# Fitting a minibinder to a bacterial ribosomal subunit interface protein

A proline sat at the centre of the site on the target, a bacterial ribosomal subunit interface protein, where its N-terminal loop ran into a strand beside a helix. The binder, 64 residues long, faced this site with two helices.

Target sequence: MRVPIEITYRNVAKRDAIENLIHDKADKLNEFHDGIVSCRISIEQDQESKRSGNQFHVRISLRVPPGQELVVHQKSDEEGTGESLRTVINDAFKTMSRQLKKLKQKQRGQVKGRAEIPEPVME

Starting binder: QYIDERLLLPHQRRFLENYREYLRRMRRGDPEFFRRYRGSEEMFRRIMRRIYEDVERRRRERQQ

This is the structural model for those sequences.
Amino acid sequence: MRVPIEITYRNVAKRDAIENLIHDKADKLNEFHDGIVSCRISIEQDQESKRSGNQFHVRISLRVPPGQELVVHQKSDEEGTGESLRTVINDAFKTMSRQLKKLKQKQRGQVKGRAEIPEPVME
Amino acid sequence: QYIDERLLLPHQRRFLENYREYLRRMRRGDPEFFRRYRGSEEMFRRIMRRIYEDVERRRRERQQ
């Protein structure tokens, strides 16, 4: 079964090209880590700013049983252009990919660390 | 309920297939599947509502 991917927009027009980009990026995360059960992405643009263009905010939330959730919150640098949104999305997914790699490495270390003397892994 | 599949984006069509499989497996009662995906039904429903809204919007634009 494929992981459900939910995208929400606030103060940002939904565009098919952006939807396709996000789905492509999220699908690659799901291929890398088979423990993900849901992926939520939110895209928001700040309301009018006095100092600069409105920033984009991209938040990615991955639910990974048992009991883990990975969250990334990426902001645009200060200039809210269409290219800036794609950059923020790409950066958010790049950061999430690094977090997933760390989680996967930790999970592999826990499995291998019991070769000689079994100890309870209790927290 | 009724959706004109010609107005779906490819990822939306894949989601429909995925949601039908989700419902089928939940209904059959696989214990591991229940535990893993318990609480996901509201998320699936929200995504479906948004897909329906997209299809209705595209239908209106096509009629104009």

All structures and binding effects were computational predictions, and none was measured. A script made each mutant from the running best, initially the starting binder.

## 1. H11T and D54N

By the model's reckoning, H11T with D54N made a far weaker binder. Binder H11 had hydrogen-bonded to target E19 and H23, and D54 had formed a salt bridge with target K14. The mutant could not be placed reliably, and neither swap could be blamed alone.

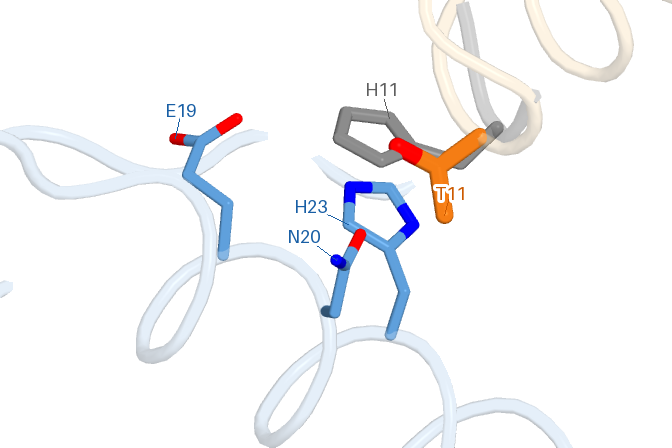
H11T laid onto the earlier pose, with the old side chain gray, the new one orange and target E19, N20 and H23 blue. Each close-up shows one of several predicted models, with close polar atoms joined by dashes; some don't hold up in repeat predictions, and the text doesn't count them.

## 2. R14Y and R50L

With R14Y and R50L, predicted affinity was maintained. Tyrosine rested against target R2, replacing a like-charge encounter, while leucine gave up a salt bridge with target E6 and only grazed I7 and K14. The effects may have cancelled, or both may have been small.

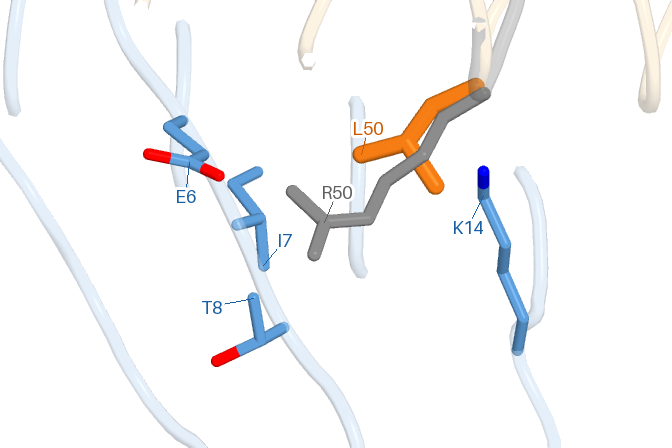
R50L beside target E6, I7, T8 and K14.

## 3. F33W

For modelled binding, F33W was detrimental. Both rings, on the binder's second helix, lay against target M1. The bulkier indole may have fitted less well, but the contacts did not explain the loss.

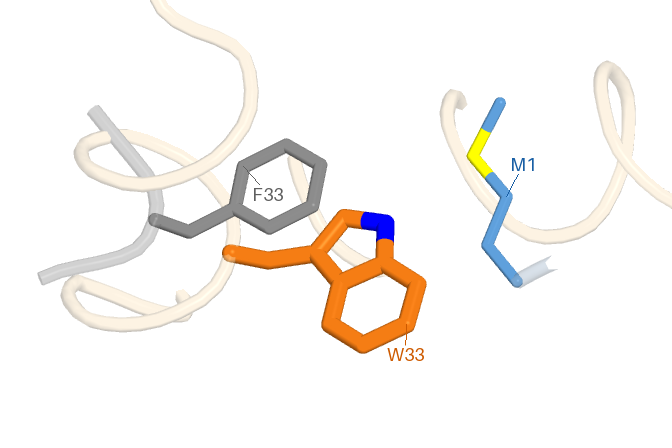
F33W beside target M1.

## 4. F44E and R46V

Together, F44E and R46V pushed predicted binding far downward. Binder F44 had covered target M1 and P4, and R46 had paired with target E6. No dependable pose emerged. A charge against a nonpolar patch, a lost salt bridge or both could have been responsible.

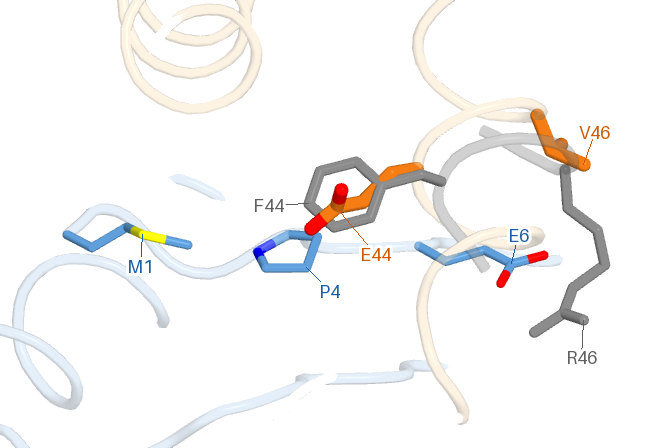
F44E and R46V with target M1, P4 and E6.

## 5. L9Q and F33Y

What L9Q and F33Y did to computed binding was reduce it sharply. Binder L9, in a loop, had leaned on target D16, which glutamine scarcely reached. Y33 still met target M1 but brought a polar hydroxyl to a nonpolar contact. This mutant could not separate the two effects.

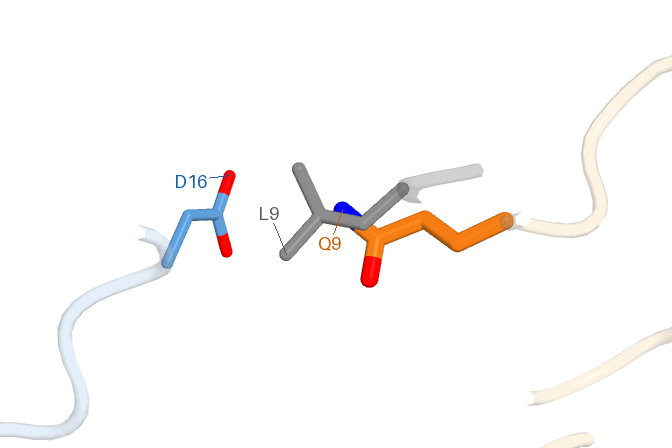
L9Q beside target D16.

## 6. F15Q and S40N

Predicted affinity went up with F15Q and S40N, and both were carried forward. Binder F15, on the first helix, had only brushed target P4, whereas glutamine hydrogen-bonded to the I5 backbone and nestled against I5 and H23. Binder N40 kept serine's bond to target R63, adding one to the V37 backbone and contact with P4. Either amide may have helped by satisfying exposed backbone groups.

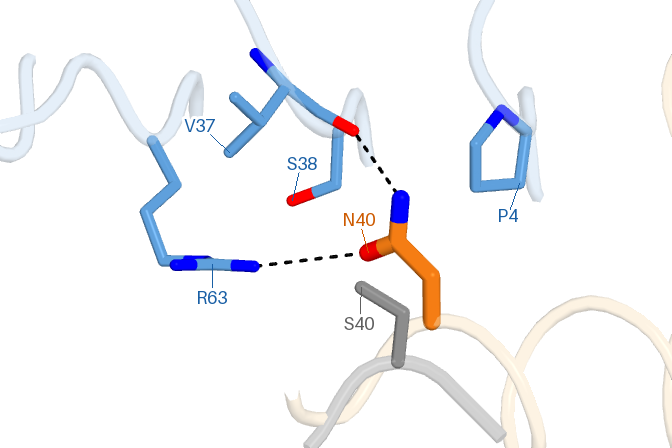
S40N among target P4, V37, S38 and R63.

## 7. L9Q

By the model's reckoning, the L9Q mutant bound as well as the running best. This time glutamine sat against target D16, as leucine had. That pointed to F33Y as the liability in mutant 5, although the surrounding binder had since changed.

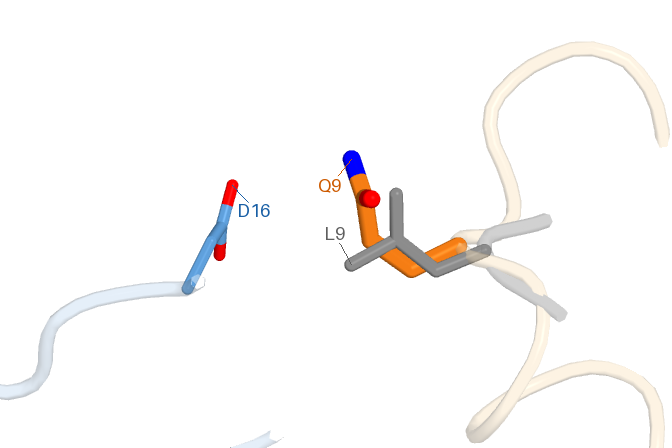
L9Q next to target D16.

## 8. N40G and F44Y

With N40G and F44Y, computed affinity held steady. Glycine lost asparagine's contacts with target P4, V37 and R63, while tyrosine kept a ring on P4. Binder N40 thus seemed dispensable, though Y44 or a new salt bridge from binder R14 to target D24 could have compensated.

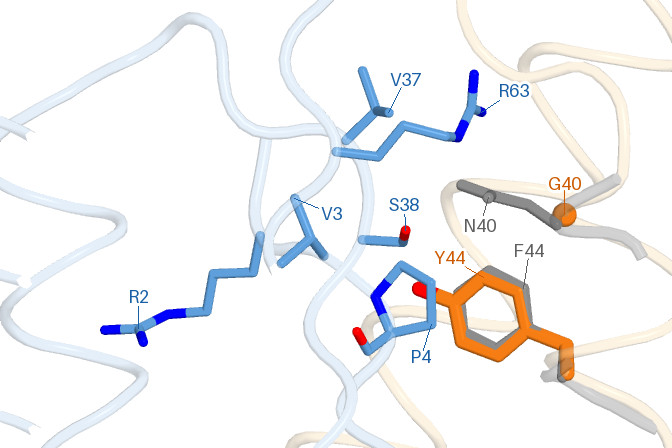
N40G and F44Y with target P4, V37 and R63.

## 9. R50E

For predicted binding, R50E was neutral. A salt bridge with target E6 became a meeting of two negative charges. Tolerance of this reversal suggested that the bridge contributed little, as is common for ion pairs exposed to water.

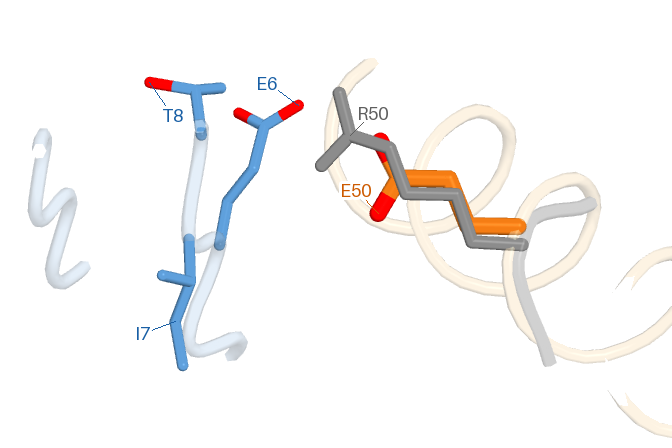
R50E beside target E6, I7 and T8.

## 10. I47T

I47T pushed modelled binding downward. Isoleucine, on the second helix, had pressed against target P4, I5 and E6, but the smaller, more polar threonine only skimmed I5 and E6. Binder N40 also lost touch with P4. Nonpolar bulk here probably kept the helix seated against the strand.

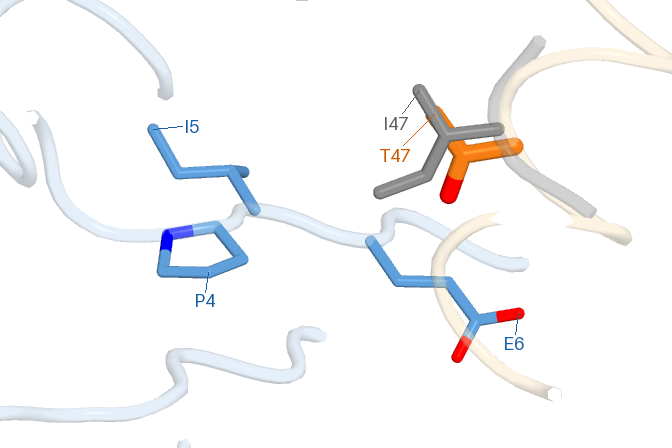
I47T facing target P4, I5 and E6.

## 11. H11S and R46H

Relative to the running best, H11S with R46H greatly reduced expected binding. Binder H11 had lain against target E19, N20 and H23, hydrogen-bonding to the last, and R46 had salt-bridged target E6. The mutant's placement was uncertain. Every mutant lacking H11 or R46 fared this way, but neither residue was swapped alone.

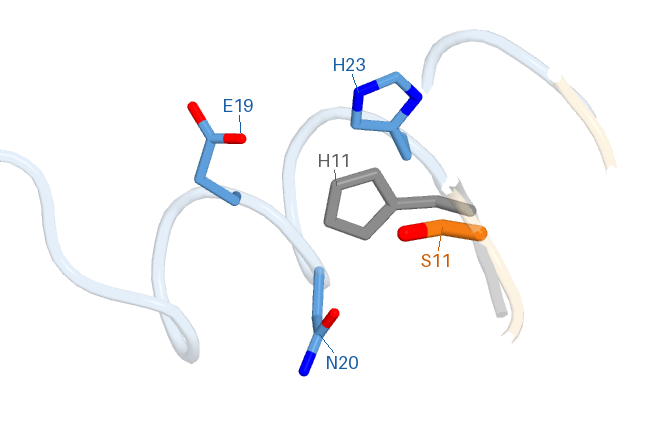
H11S laid onto the earlier pose, with target E19, N20 and H23.

## 12. R50L

Predicted affinity stayed flat with R50L. Leucine gave up the salt bridge with target E6 and made only glancing contact with I7. Like R50E, this suggested that position 50 carried little of the interface.

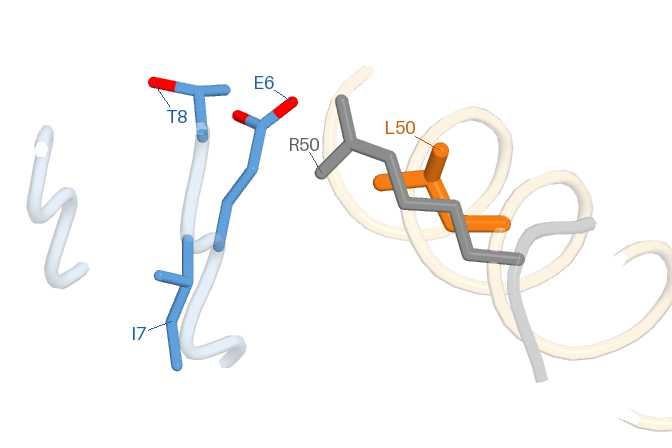
R50L beside target E6, I7 and T8.

## 13. F44V

In the model, the F44V mutant was a far weaker binder than the running best. Valine still touched target P4, but binder N40 slipped off P4 and binder R36 off target V37. Since tyrosine had been tolerated in mutant 8, the proline appeared to favor a broad aromatic face over a short branched chain.

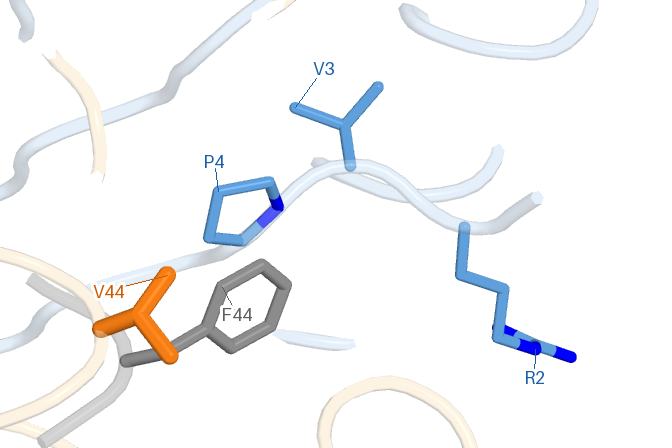
F44V facing target R2, V3 and P4.

## 14. Q15W

With Q15W, computed affinity worsened greatly. Tryptophan lay against target M1 and P4, abandoning glutamine's bond to the I5 backbone and its contacts with I5 and H23. Together with mutant 8, this suggested that glutamine's slim, hydrogen-bonding side chain had supplied much of the gain in mutant 6.

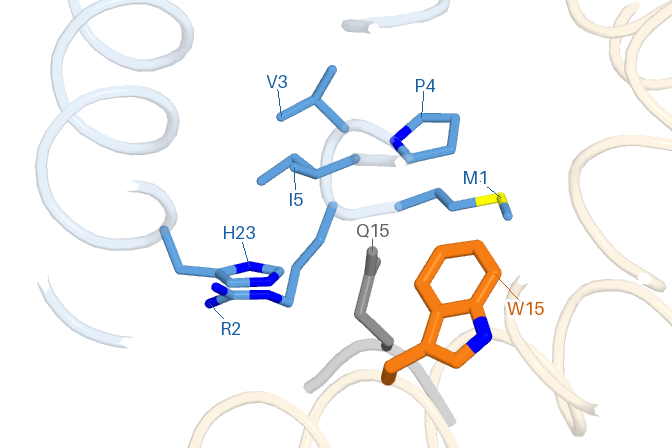
Q15W among target M1, P4, I5 and H23.

## 15. N18I

For predicted binding, N18I was beneficial, and it was carried forward. Asparagine, on the first helix, had rested on target R2, while isoleucine reached both R2 and V3. Binder E17 also gained a salt bridge with R2, though binder R50 lost its own with E6. Better nonpolar cover of the target's N-terminal loop plausibly helped.

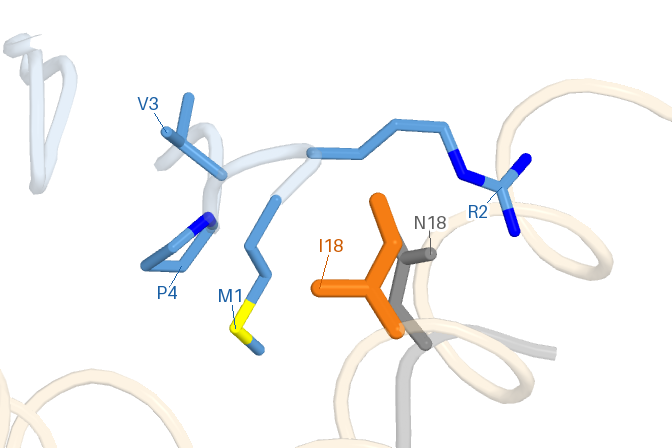
N18I alongside target M1, R2, V3 and P4.

## 16. M43D

M43D moved modelled binding essentially nowhere. Methionine had spanned target P4, E6, S38 and R40. Aspartate stayed on P4 and formed a salt bridge with R40, but sat near the negative E6. The new attraction may have offset that repulsion and the lost packing.

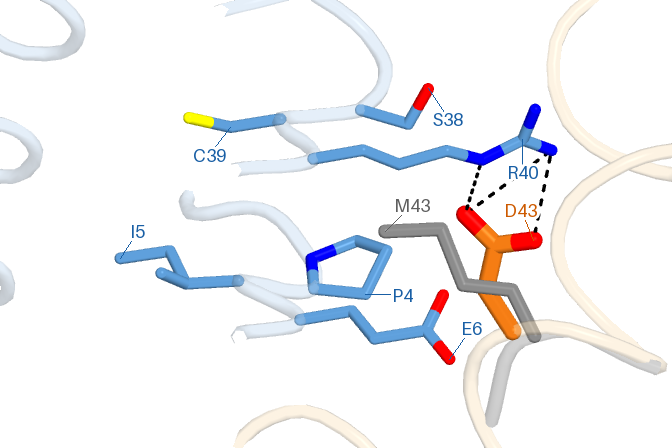
M43D among target P4, E6, S38 and R40.

## 17. R14Y and E17R

What R14Y and E17R did to expected binding was reduce it. Binder R14 and E17 had formed salt bridges with target D27 and R2, respectively. Tyrosine instead lay against R2 and hydrogen-bonded to it, while R17 found no lasting partner. Either lost bridge could have mattered.

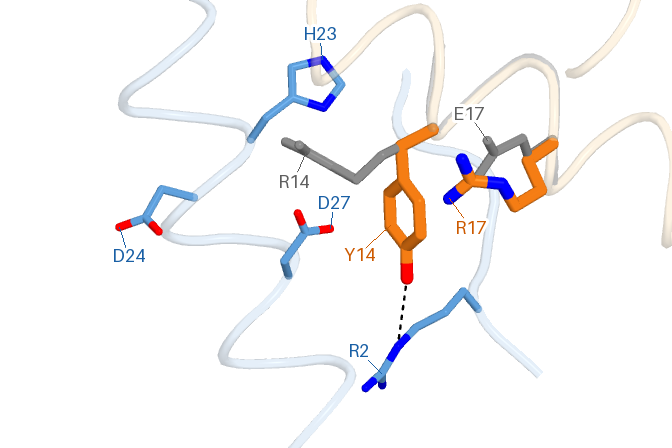
R14Y and E17R with target R2, H23, D24 and D27.

## The overall best and what the target favored

Mutant 15, carrying F15Q, N18I and S40N, was the overall best. It was predicted to bind far better than the start, with a confidently modelled interface.

Final binder: QYIDERLLLPHQRRQLEIYREYLRRMRRGDPEFFRRYRGNEEMFRRIMRRIYEDVERRRRERQQ

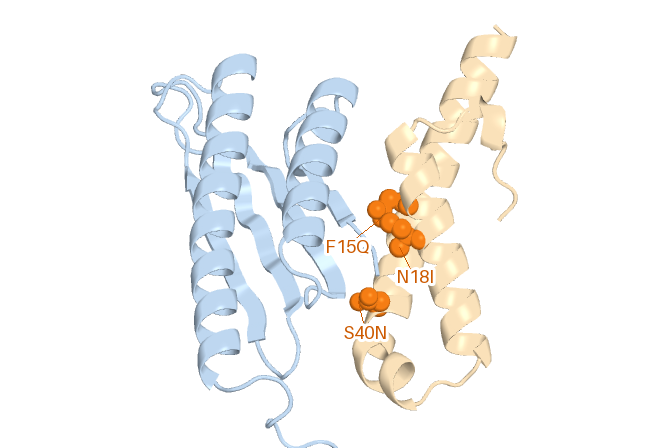
The final complex, with the target pale blue, the binder pale orange and the side chains from F15Q, N18I and S40N as orange spheres.

The predictions favored nonpolar side chains around the target's N-terminal loop and first strand: an aromatic ring at binder position 44 on P4, isoleucine at 47 over P4 to E6, and isoleucine at 18 against R2 and V3. At 15 they favored glutamine, which bonded to the target's V3 and I5 backbone in the final design. At 33, phenylalanine suited target M1 best.

Less certainly, since the evidence came from paired swaps, they favored keeping binder H11 against the target helix, and binder R46, R14 and E17 opposite target E6, D27 and R2. Binder positions 9, 40, 43 and 50 appeared more forgiving. The swaps to avoid, by these predictions, were a small or probably a charged residue at 44, a smaller polar one at 47, and tryptophan at 15 or 33.